The target is a DUF3870 domain-containing protein from Thermosediminibacteraceae.

Target sequence: MGNVPEHEIIVTGYAKLPGETTAQRLYTVVGVTLLVDTKTSNIMDADITLATNVARDFFKRAVVGGNMENFDSILKVFENQYWGTAKKSIITALKICLMKYKEYLKKK

Starting nanobody (VHH): DVQLVESGGGLVQAGGSLRLSCAASGFTISDYYMYWGRQAPGKGREWVSGIQLLSGGTAYASSVKGRFTISRDNAKNTLYLQMNNLKPEDTALYYCARYDPTRLKSGDWDYWGQGTQVTVSS

Predicted complex (target, then binder):
């Protein structure tokens, strides 16, 4: 992947992970990044800040090739097939990405 | 030996229908993001429709939404594009393609077939 075409944009979303809840512990976040083709709303690439390759690969398989205009189908994969503590955080971060994309489209 | 072989193209009158097929060999289509693209004379390649790997969710370019339907048959290892209400502007070479989103060198290439010609007369 060389130059970034002008019709592709990055949208990001961050959400807090559930952690140990003692009052003095640091919160961690999950970060989601989507590369979106704005001519088609197709998701061309995606990354996530999960710790394991298996989880990151699952994320990419669930998201890449999806479309921002059919985003609920992506969310359903995590609702139904992601059985880890980050589930709600991932879904929240993805929804923030969608919100950022809608903001981009409004300002265009 | 990875192969994608498109078929089902032809000459059709405006308003007509065609069903394209893409037979895959050398890999399992359910392991990849699969999509249809097209290339009209003198134009660049245009993404037409895709089917998401895990969700099975479908997406369409705005110019074809409501008229085209992508589907796949994993048992036959075949991708389909049902094209209804065809218009002269749909005239193009249609090809199917695959992409593996988990490759370490992401974005280096799409593997695609030679294509099948669709010509829509007015």
């Amino acid at each position: 992947m060389g130059n970034v075409p002008e019709h592709e944009i990055i949208v990001t979303g961050y959400a807090k992970l559930p952690g140990e809840t003692t009052a003095q512990r640091l919160y961690t976040v999950v970060g989601v990044t989507l590369l979106v083709d704005t001519k088609t709303s197709n998701i061309m690439d995606a990354d996530i800040t999960l710790a394991t390759n298996v989880a990151r690969d699952f994320f990419k398989r669930a998201v890449v090739g999806g479309n921002m205009e059919n985003f609920d189908s992506i969310l359903k994969v995590f609702e139904n097939q992601y059985w880890g503590t980050a589930k709600k955080s991932i879904i929240t971060a993805l929804k923030i990405c969608l919100m950022k994309y809608k903001e981009y489209l409004k300002k265009k | 030996d990875v192969q994608l072989v498109e078929s089902g193209g032809g000459l059709v009158q405006a308003g007509g229908s065609l069903r394209l097929s893409c037979a895959a060999s050398g890999f399992t289509i359910s392991d990849y993001y699969m999509y249809w693209g097209r290339q009209a004379p003198g134009k660049g390649r245009e993404w037409v429709s895709g089917i998401q790997l895990l969700s099975g969710g479908t997406a369409y370019a705005s110019s074809v939404k409501g008229r085209f339907t992508i589907s796949r048959d994993n048992a036959k290892n075949t991708l389909y594009l049902q094209m209804n209400n065809l218009k002269p502007e749909d005239t193009a070479l249609y090809y199917c393609a695959r992409y593996d989103p988990t490759r370490l060198k992401s974005g280096d290439w799409d593997y695609w077939g030679q294509g099948t010609q669709v010509t829509v007369s007015s």

The site centres on a target helix bearing Asp57 to Val63 and the following loop, Val64 to Asn70. Ser73 and Val77 on the next helix and Asn42 and Met44 on a strand border it.

All structures and binding effects described here come from computation, and none has been measured experimentally. Numbering is sequential along each chain. Each variant carries swaps in the nanobody and is compared with the reference, the best design up to that point.

Leu104Ser, in CDR3, outperforms the starting design in silico and becomes the reference. The start has no reliable placement on the target, whereas this variant does. Ser104 makes no persistent target contact, so the contacts do not explain the gain; replacing a hydrophobic side chain with a small polar one may alter the loop's conformation.

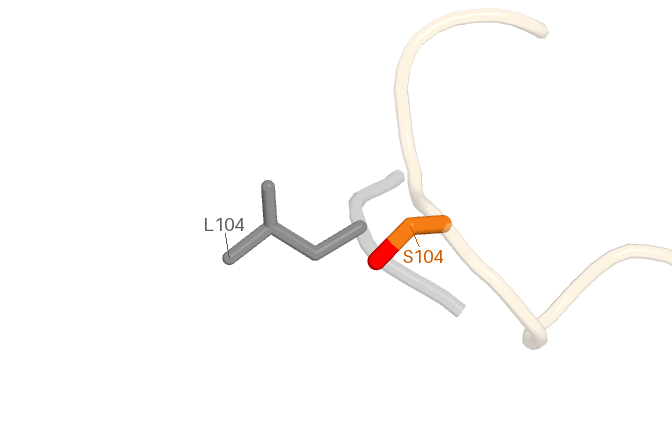
Leu104Ser, with the old side chain gray and the new one orange; target residues, blue in other close-ups, are too distant to be drawn. Here and below, any dashes link polar atoms that lie close in one sampled model; the text follows the consensus of the predictions, so the two can differ.

Lys105Arg, also in CDR3, leaves predicted binding essentially unchanged and is not retained. Lysine has no lasting partner, and arginine keeps the positive charge while only grazing target Asp45.

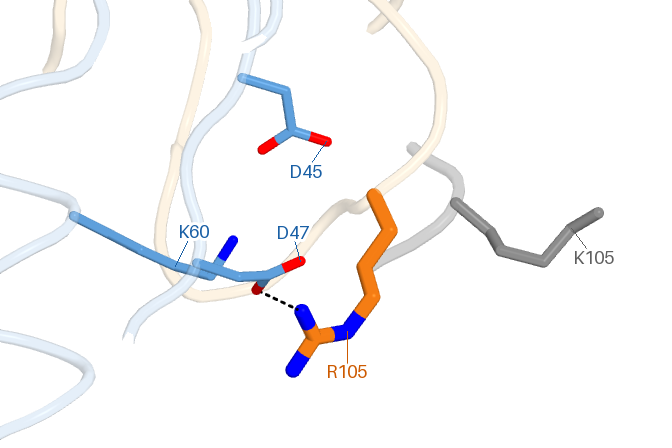
Lys105Arg with target Asp45, Asp47 and Lys60.

Gln52Met/Pro101Met is predicted to bind far worse. In the reference, CDR2 Gln52 hydrogen-bonds to the target backbone at Arg61, Ala62 and Val64 and rests against Ala62, Gly65 and Gly66, while CDR3 Pro101 sits against target Val64. The variant cannot be placed reliably. Methionine cannot reproduce the amide's hydrogen bonds, although either swap could be responsible.

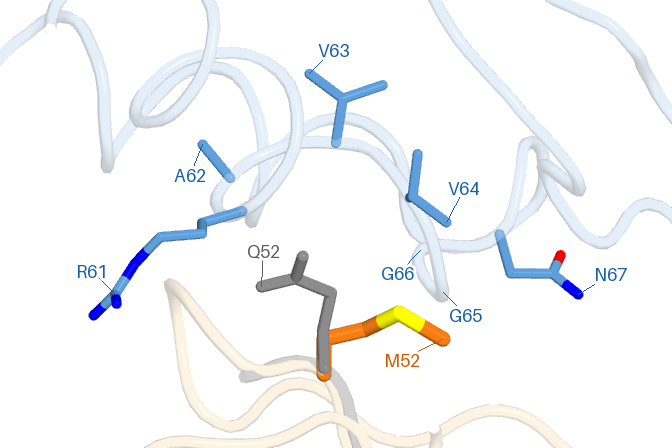
Gln52Met overlaid on the reference pose, with target Arg61 to Asn67.

Leu53Ala/Gly57Ser, in CDR2, underperforms in silico. Leu53 lies against target Arg61, which the shorter alanine scarcely reaches; position 57 only brushes target Asn70 and Ser73 before and after. The nanobody shifts, separating its Ser55 from target Ser73 and its Ala59 from target Asn67, and breaking the salt bridge from framework Lys65 to target Glu69.

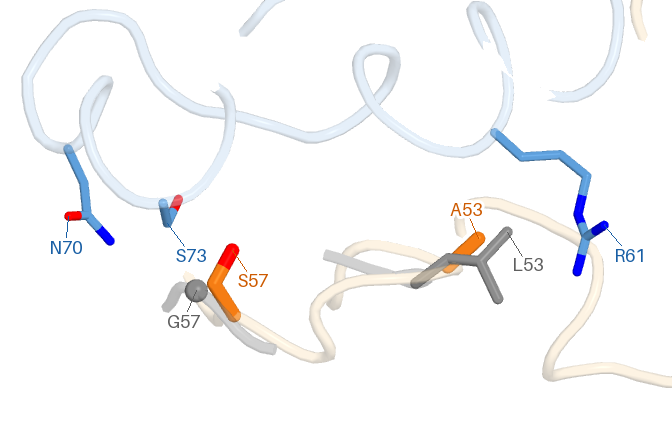
Leu53Ala/Gly57Ser with target Arg61, Asn70 and Ser73.

At the same positions, Leu53Arg/Gly57Asp is predicted to weaken binding greatly, and no dependable pose emerges. Arg53 would put a positive charge beside target Arg61, and Asp57 would add bulk and charge where glycine has neither. Both could contribute.

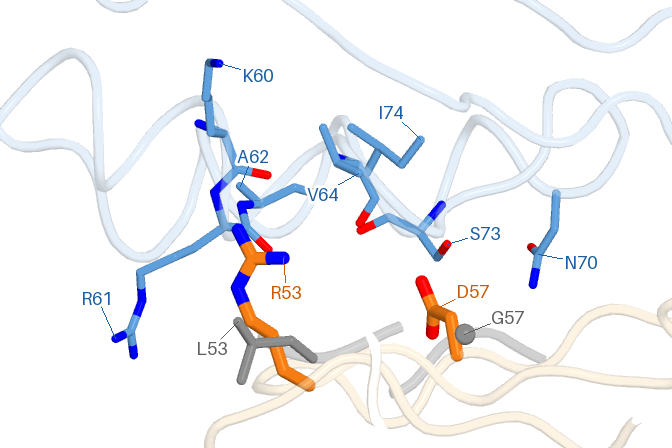
Leu53Arg/Gly57Asp overlaid on the reference pose, with target residues including Arg61, Asn70 and Ser73.

Leu53Asp alone underperforms by a wide margin in silico. Leucine's contact with target Arg61 gives way to an uncertain placement, despite the complementary charge. This suggests that the position needs nonpolar surface against the arginine more than an ion pair.

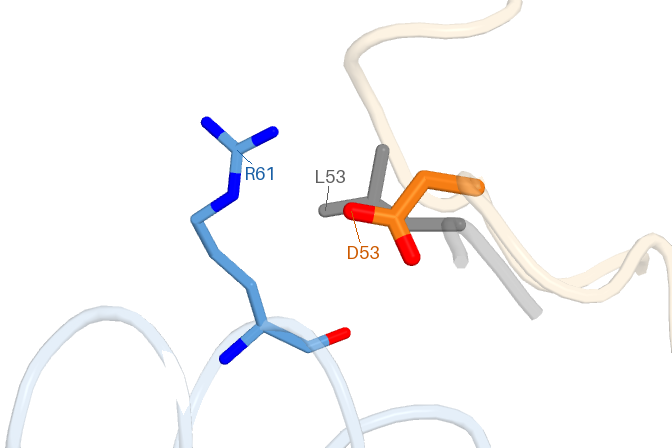
Leu53Asp overlaid on the reference pose, with target Arg61.

With Ser55Arg, in CDR2, the nanobody is predicted to bind much worse. The small serine fits against target Ser73, whereas the arginine variant finds no convincing pose. A long, charged side chain probably lacks room against this helix.

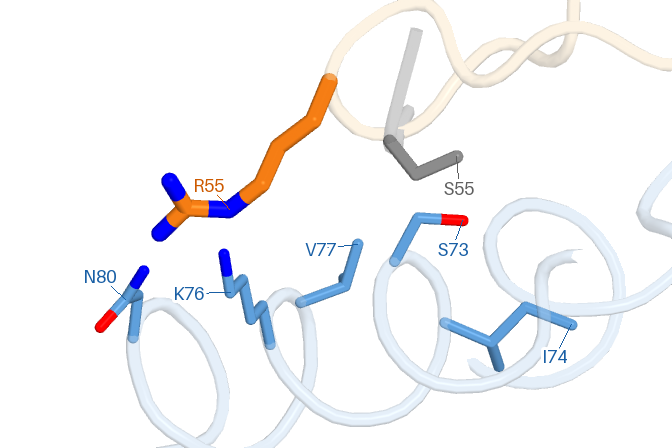
Ser55Arg overlaid on the reference pose, with target residues including Ser73, Lys76 and Val77.

Pro101Asn is predicted to weaken binding sharply. Proline offers target Val64 a nonpolar ring, and with asparagine the complex is no longer well defined. A polar amide is plausibly a poor partner for valine, and the loop may also become more flexible.

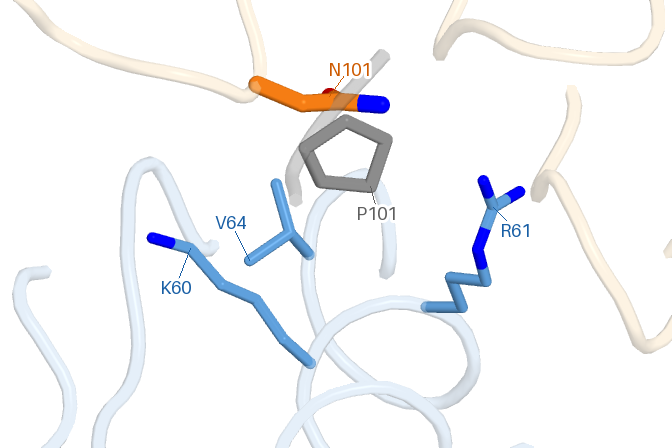
Pro101Asn with target Lys60, Arg61 and Val64.

Gln52Trp/Thr102Arg severely underperforms in silico, with no reliable pose. Tryptophan replaces the backbone-binding amide with a large ring. In CDR3, Thr102 contacts target Asp57 and Arg61, so arginine would meet a like charge as well as an opposite one. The two effects cannot be separated.

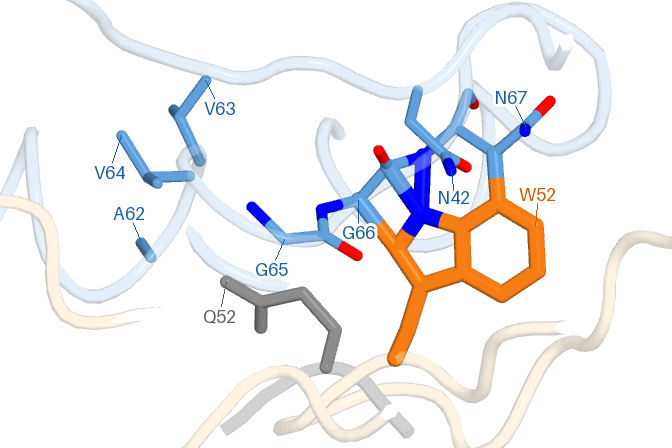
Gln52Trp with target Asn42 and Ala62 to Asn67.

The single swap Gln52Tyr is likewise predicted to bind far worse, and its placement is unresolved. Tyrosine can form hydrogen bonds, but its hydroxyl sits at the end of a rigid ring, probably out of register with the target backbone groups that glutamine reaches.

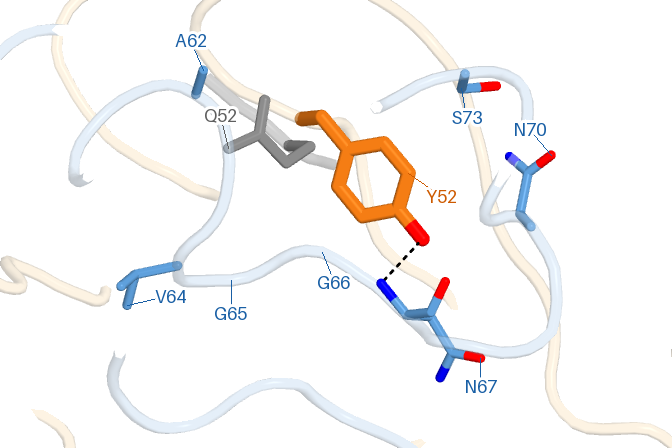
Gln52Tyr with target residues including Ala62, Val64, Gly65 and Gly66.

For Gln52Phe, predicted binding is again much weaker, without a trustworthy pose. Phenylalanine adds bulk and has no polar group to replace glutamine's bonds. Together with the tyrosine result, this suggests that the end of the target helix accommodates aromatic rings poorly.

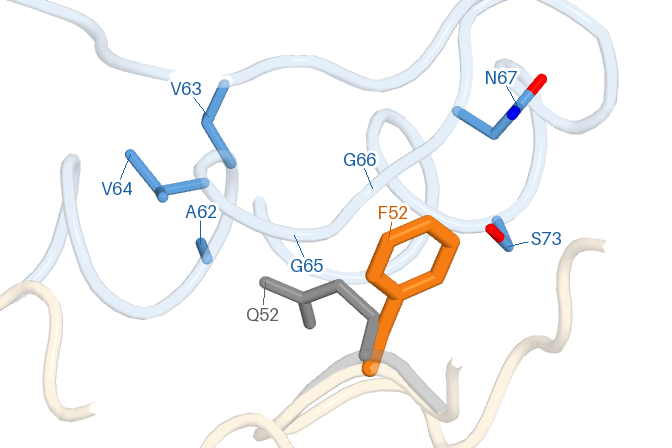
Gln52Phe overlaid on the reference pose, with target Ala62 to Asn67 and Ser73.

Gly57Asn underperforms heavily in silico and leaves the pose undetermined. Glycine's faint contacts with target Asn70 and Ser73 do not account for so large an effect. CDR2 may need a very small residue here, or backbone angles that glycine adopts easily.

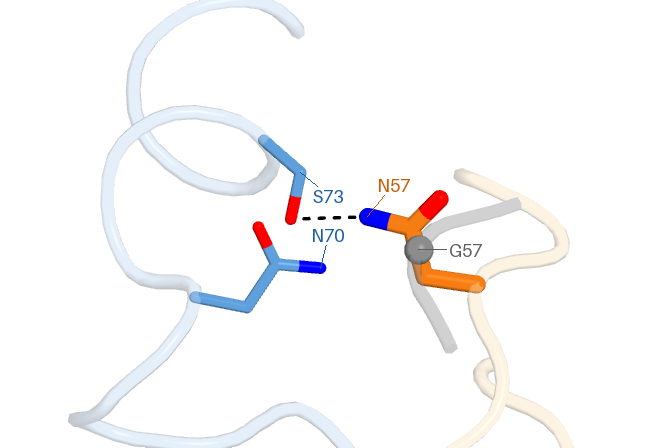
Gly57Asn with target Asn70 and Ser73.

Gln52Asn/Leu53Gly is predicted to bind far worse, and no clear placement remains. Asparagine keeps the amide that meets the target backbone but shortens its reach by one carbon, while glycine removes the side chain lying on target Arg61. Neither swap can be singled out.

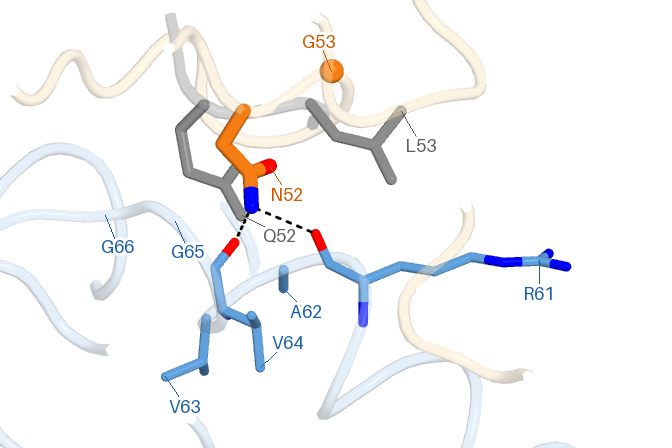
Gln52Asn/Leu53Gly with target Arg61 to Gly66.

Tyr99Arg/Thr102Tyr, in CDR3, is predicted to strengthen binding and joins Leu104Ser in the new reference. Position 99 skims target Met44 and Val64 as either residue, and Tyr102 contacts target Asp57 and Arg61 as threonine does. Nanobody Pro101 loses its contact with target Val64. The tyrosine ring may cover Arg61 more broadly, but the contacts neither explain the gain nor assign it to one swap.

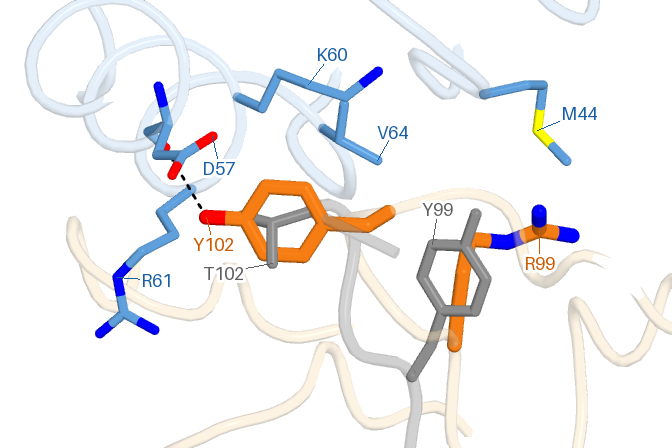
Tyr99Arg/Thr102Tyr with target Met44, Asp57, Lys60, Arg61 and Val64.

Against this reference, Gln52Asn/Tyr102Val underperforms in silico. Asn52 still hydrogen-bonds to the target backbone at Arg61 and Val64, but loses the bond to Ala62 and the close fit against Ala62, Gly65 and Gly66. Val102 keeps tyrosine's partners, and nanobody Pro101 regains target Val64. The lost contacts point to the shorter amide, although valine may also contribute.

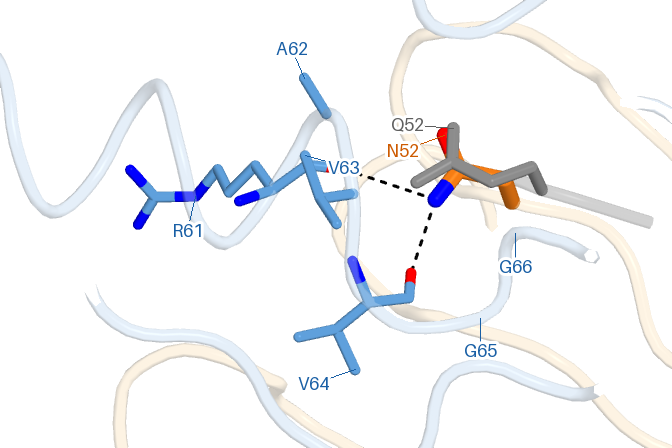
Gln52Asn with target Arg61 to Gly66.

Leu53Pro is predicted to weaken binding drastically, leaving no credible pose. Proline removes the branched side chain that lies on target Arg61 and constrains the CDR2 backbone. Nonpolar character alone thus seems insufficient without leucine's reach and shape.

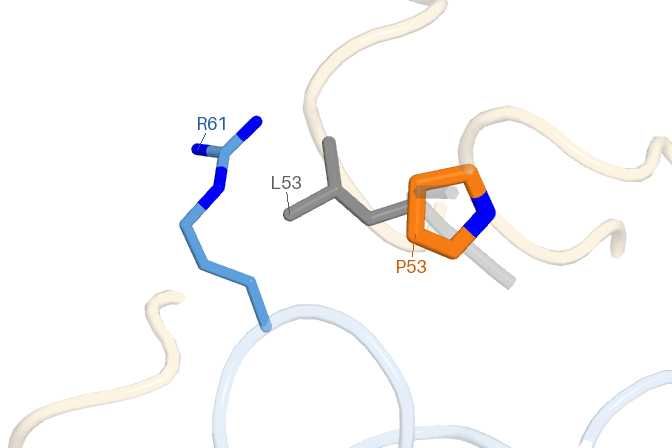
Leu53Pro with target Arg61.

Pro101Val/Tyr102Thr outperforms the reference in silico and replaces it. Pro101 at this stage rests only on target Arg61, whereas Val101 engages both Arg61 and Val64. The restored Thr102 keeps target Arg61 but lacks tyrosine's contact with Asp57. A branched nonpolar side chain spanning two target residues is a plausible source of the gain, though the swaps are not tested separately.

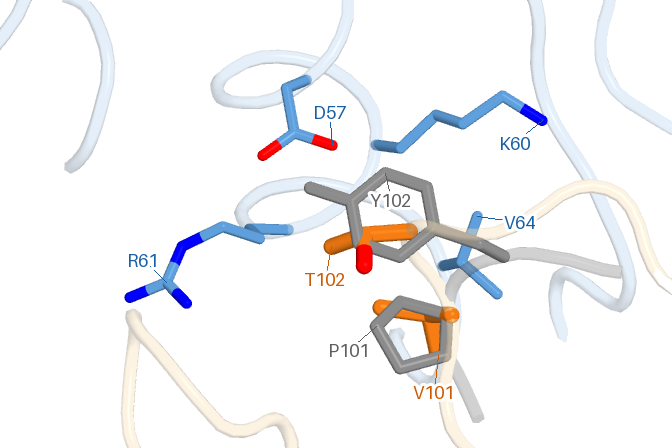
Pro101Val/Tyr102Thr with target Asp57, Lys60, Arg61 and Val64.

Arg103Lys/Ser106Gly, in CDR3, performs on a par with the reference in silico and is not carried forward. Neither original residue contacts the target consistently. Lys103 only grazes target Lys60 and Gly106 gains no partner, consistent with both lying outside the main interface.

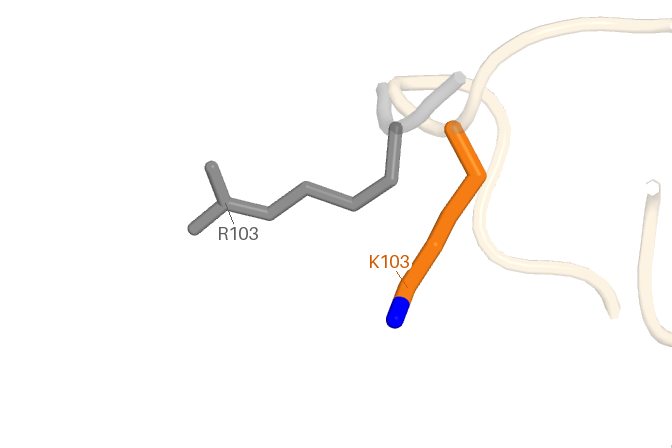
Arg103Lys, with no target residue near enough to be drawn.

The best design overall is Tyr99Arg/Pro101Val/Leu104Ser. It is predicted to bind far better than the start, and its interface is modelled with moderate confidence.

Final sequence: DVQLVESGGGLVQAGGSLRLSCAASGFTISDYYMYWGRQAPGKGREWVSGIQLLSGGTAYASSVKGRFTISRDNAKNTLYLQMNNLKPEDTALYYCARRDVTRSKSGDWDYWGQGTQVTVSS

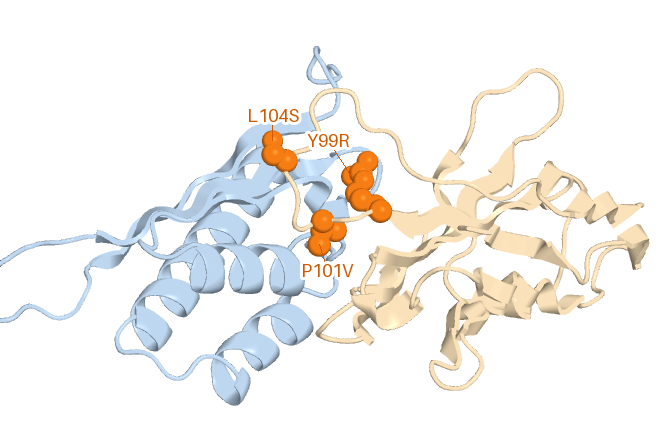
The final complex, with the target pale blue, the nanobody pale orange and the side chains that differ from the start as orange spheres.

The predictions favor a binder anchored through CDR2. Its Gln52 supplies an amide long enough to bond to the target backbone at Arg61, Ala62 and Val64. Leu53 lies on target Arg61, and Leu54, which is never varied, covers target Phe58, Arg61, Ala62 and Val77. Small residues suit binder positions 55 and 57. Further contacts, also untested, join nanobody Tyr33 to target Gly65, Trp47 to target Thr40 and Asn42, Thr58 to target Asn70, Ala59 to target Asn67, and Lys65 to target Glu69.

In CDR3, the predictions favor a compact nonpolar residue at 101, facing target Arg61 and Val64, and serine over leucine at 104. Threonine and tyrosine are both accommodated at 102, Arg99 is compatible without being shown to help alone, and the modest swaps at 103, 105 and 106 matter little. They disfavor aromatic or shortened side chains at 52, charge, truncation or proline at 53, arginine at 55, larger residues at 57 and asparagine at 101.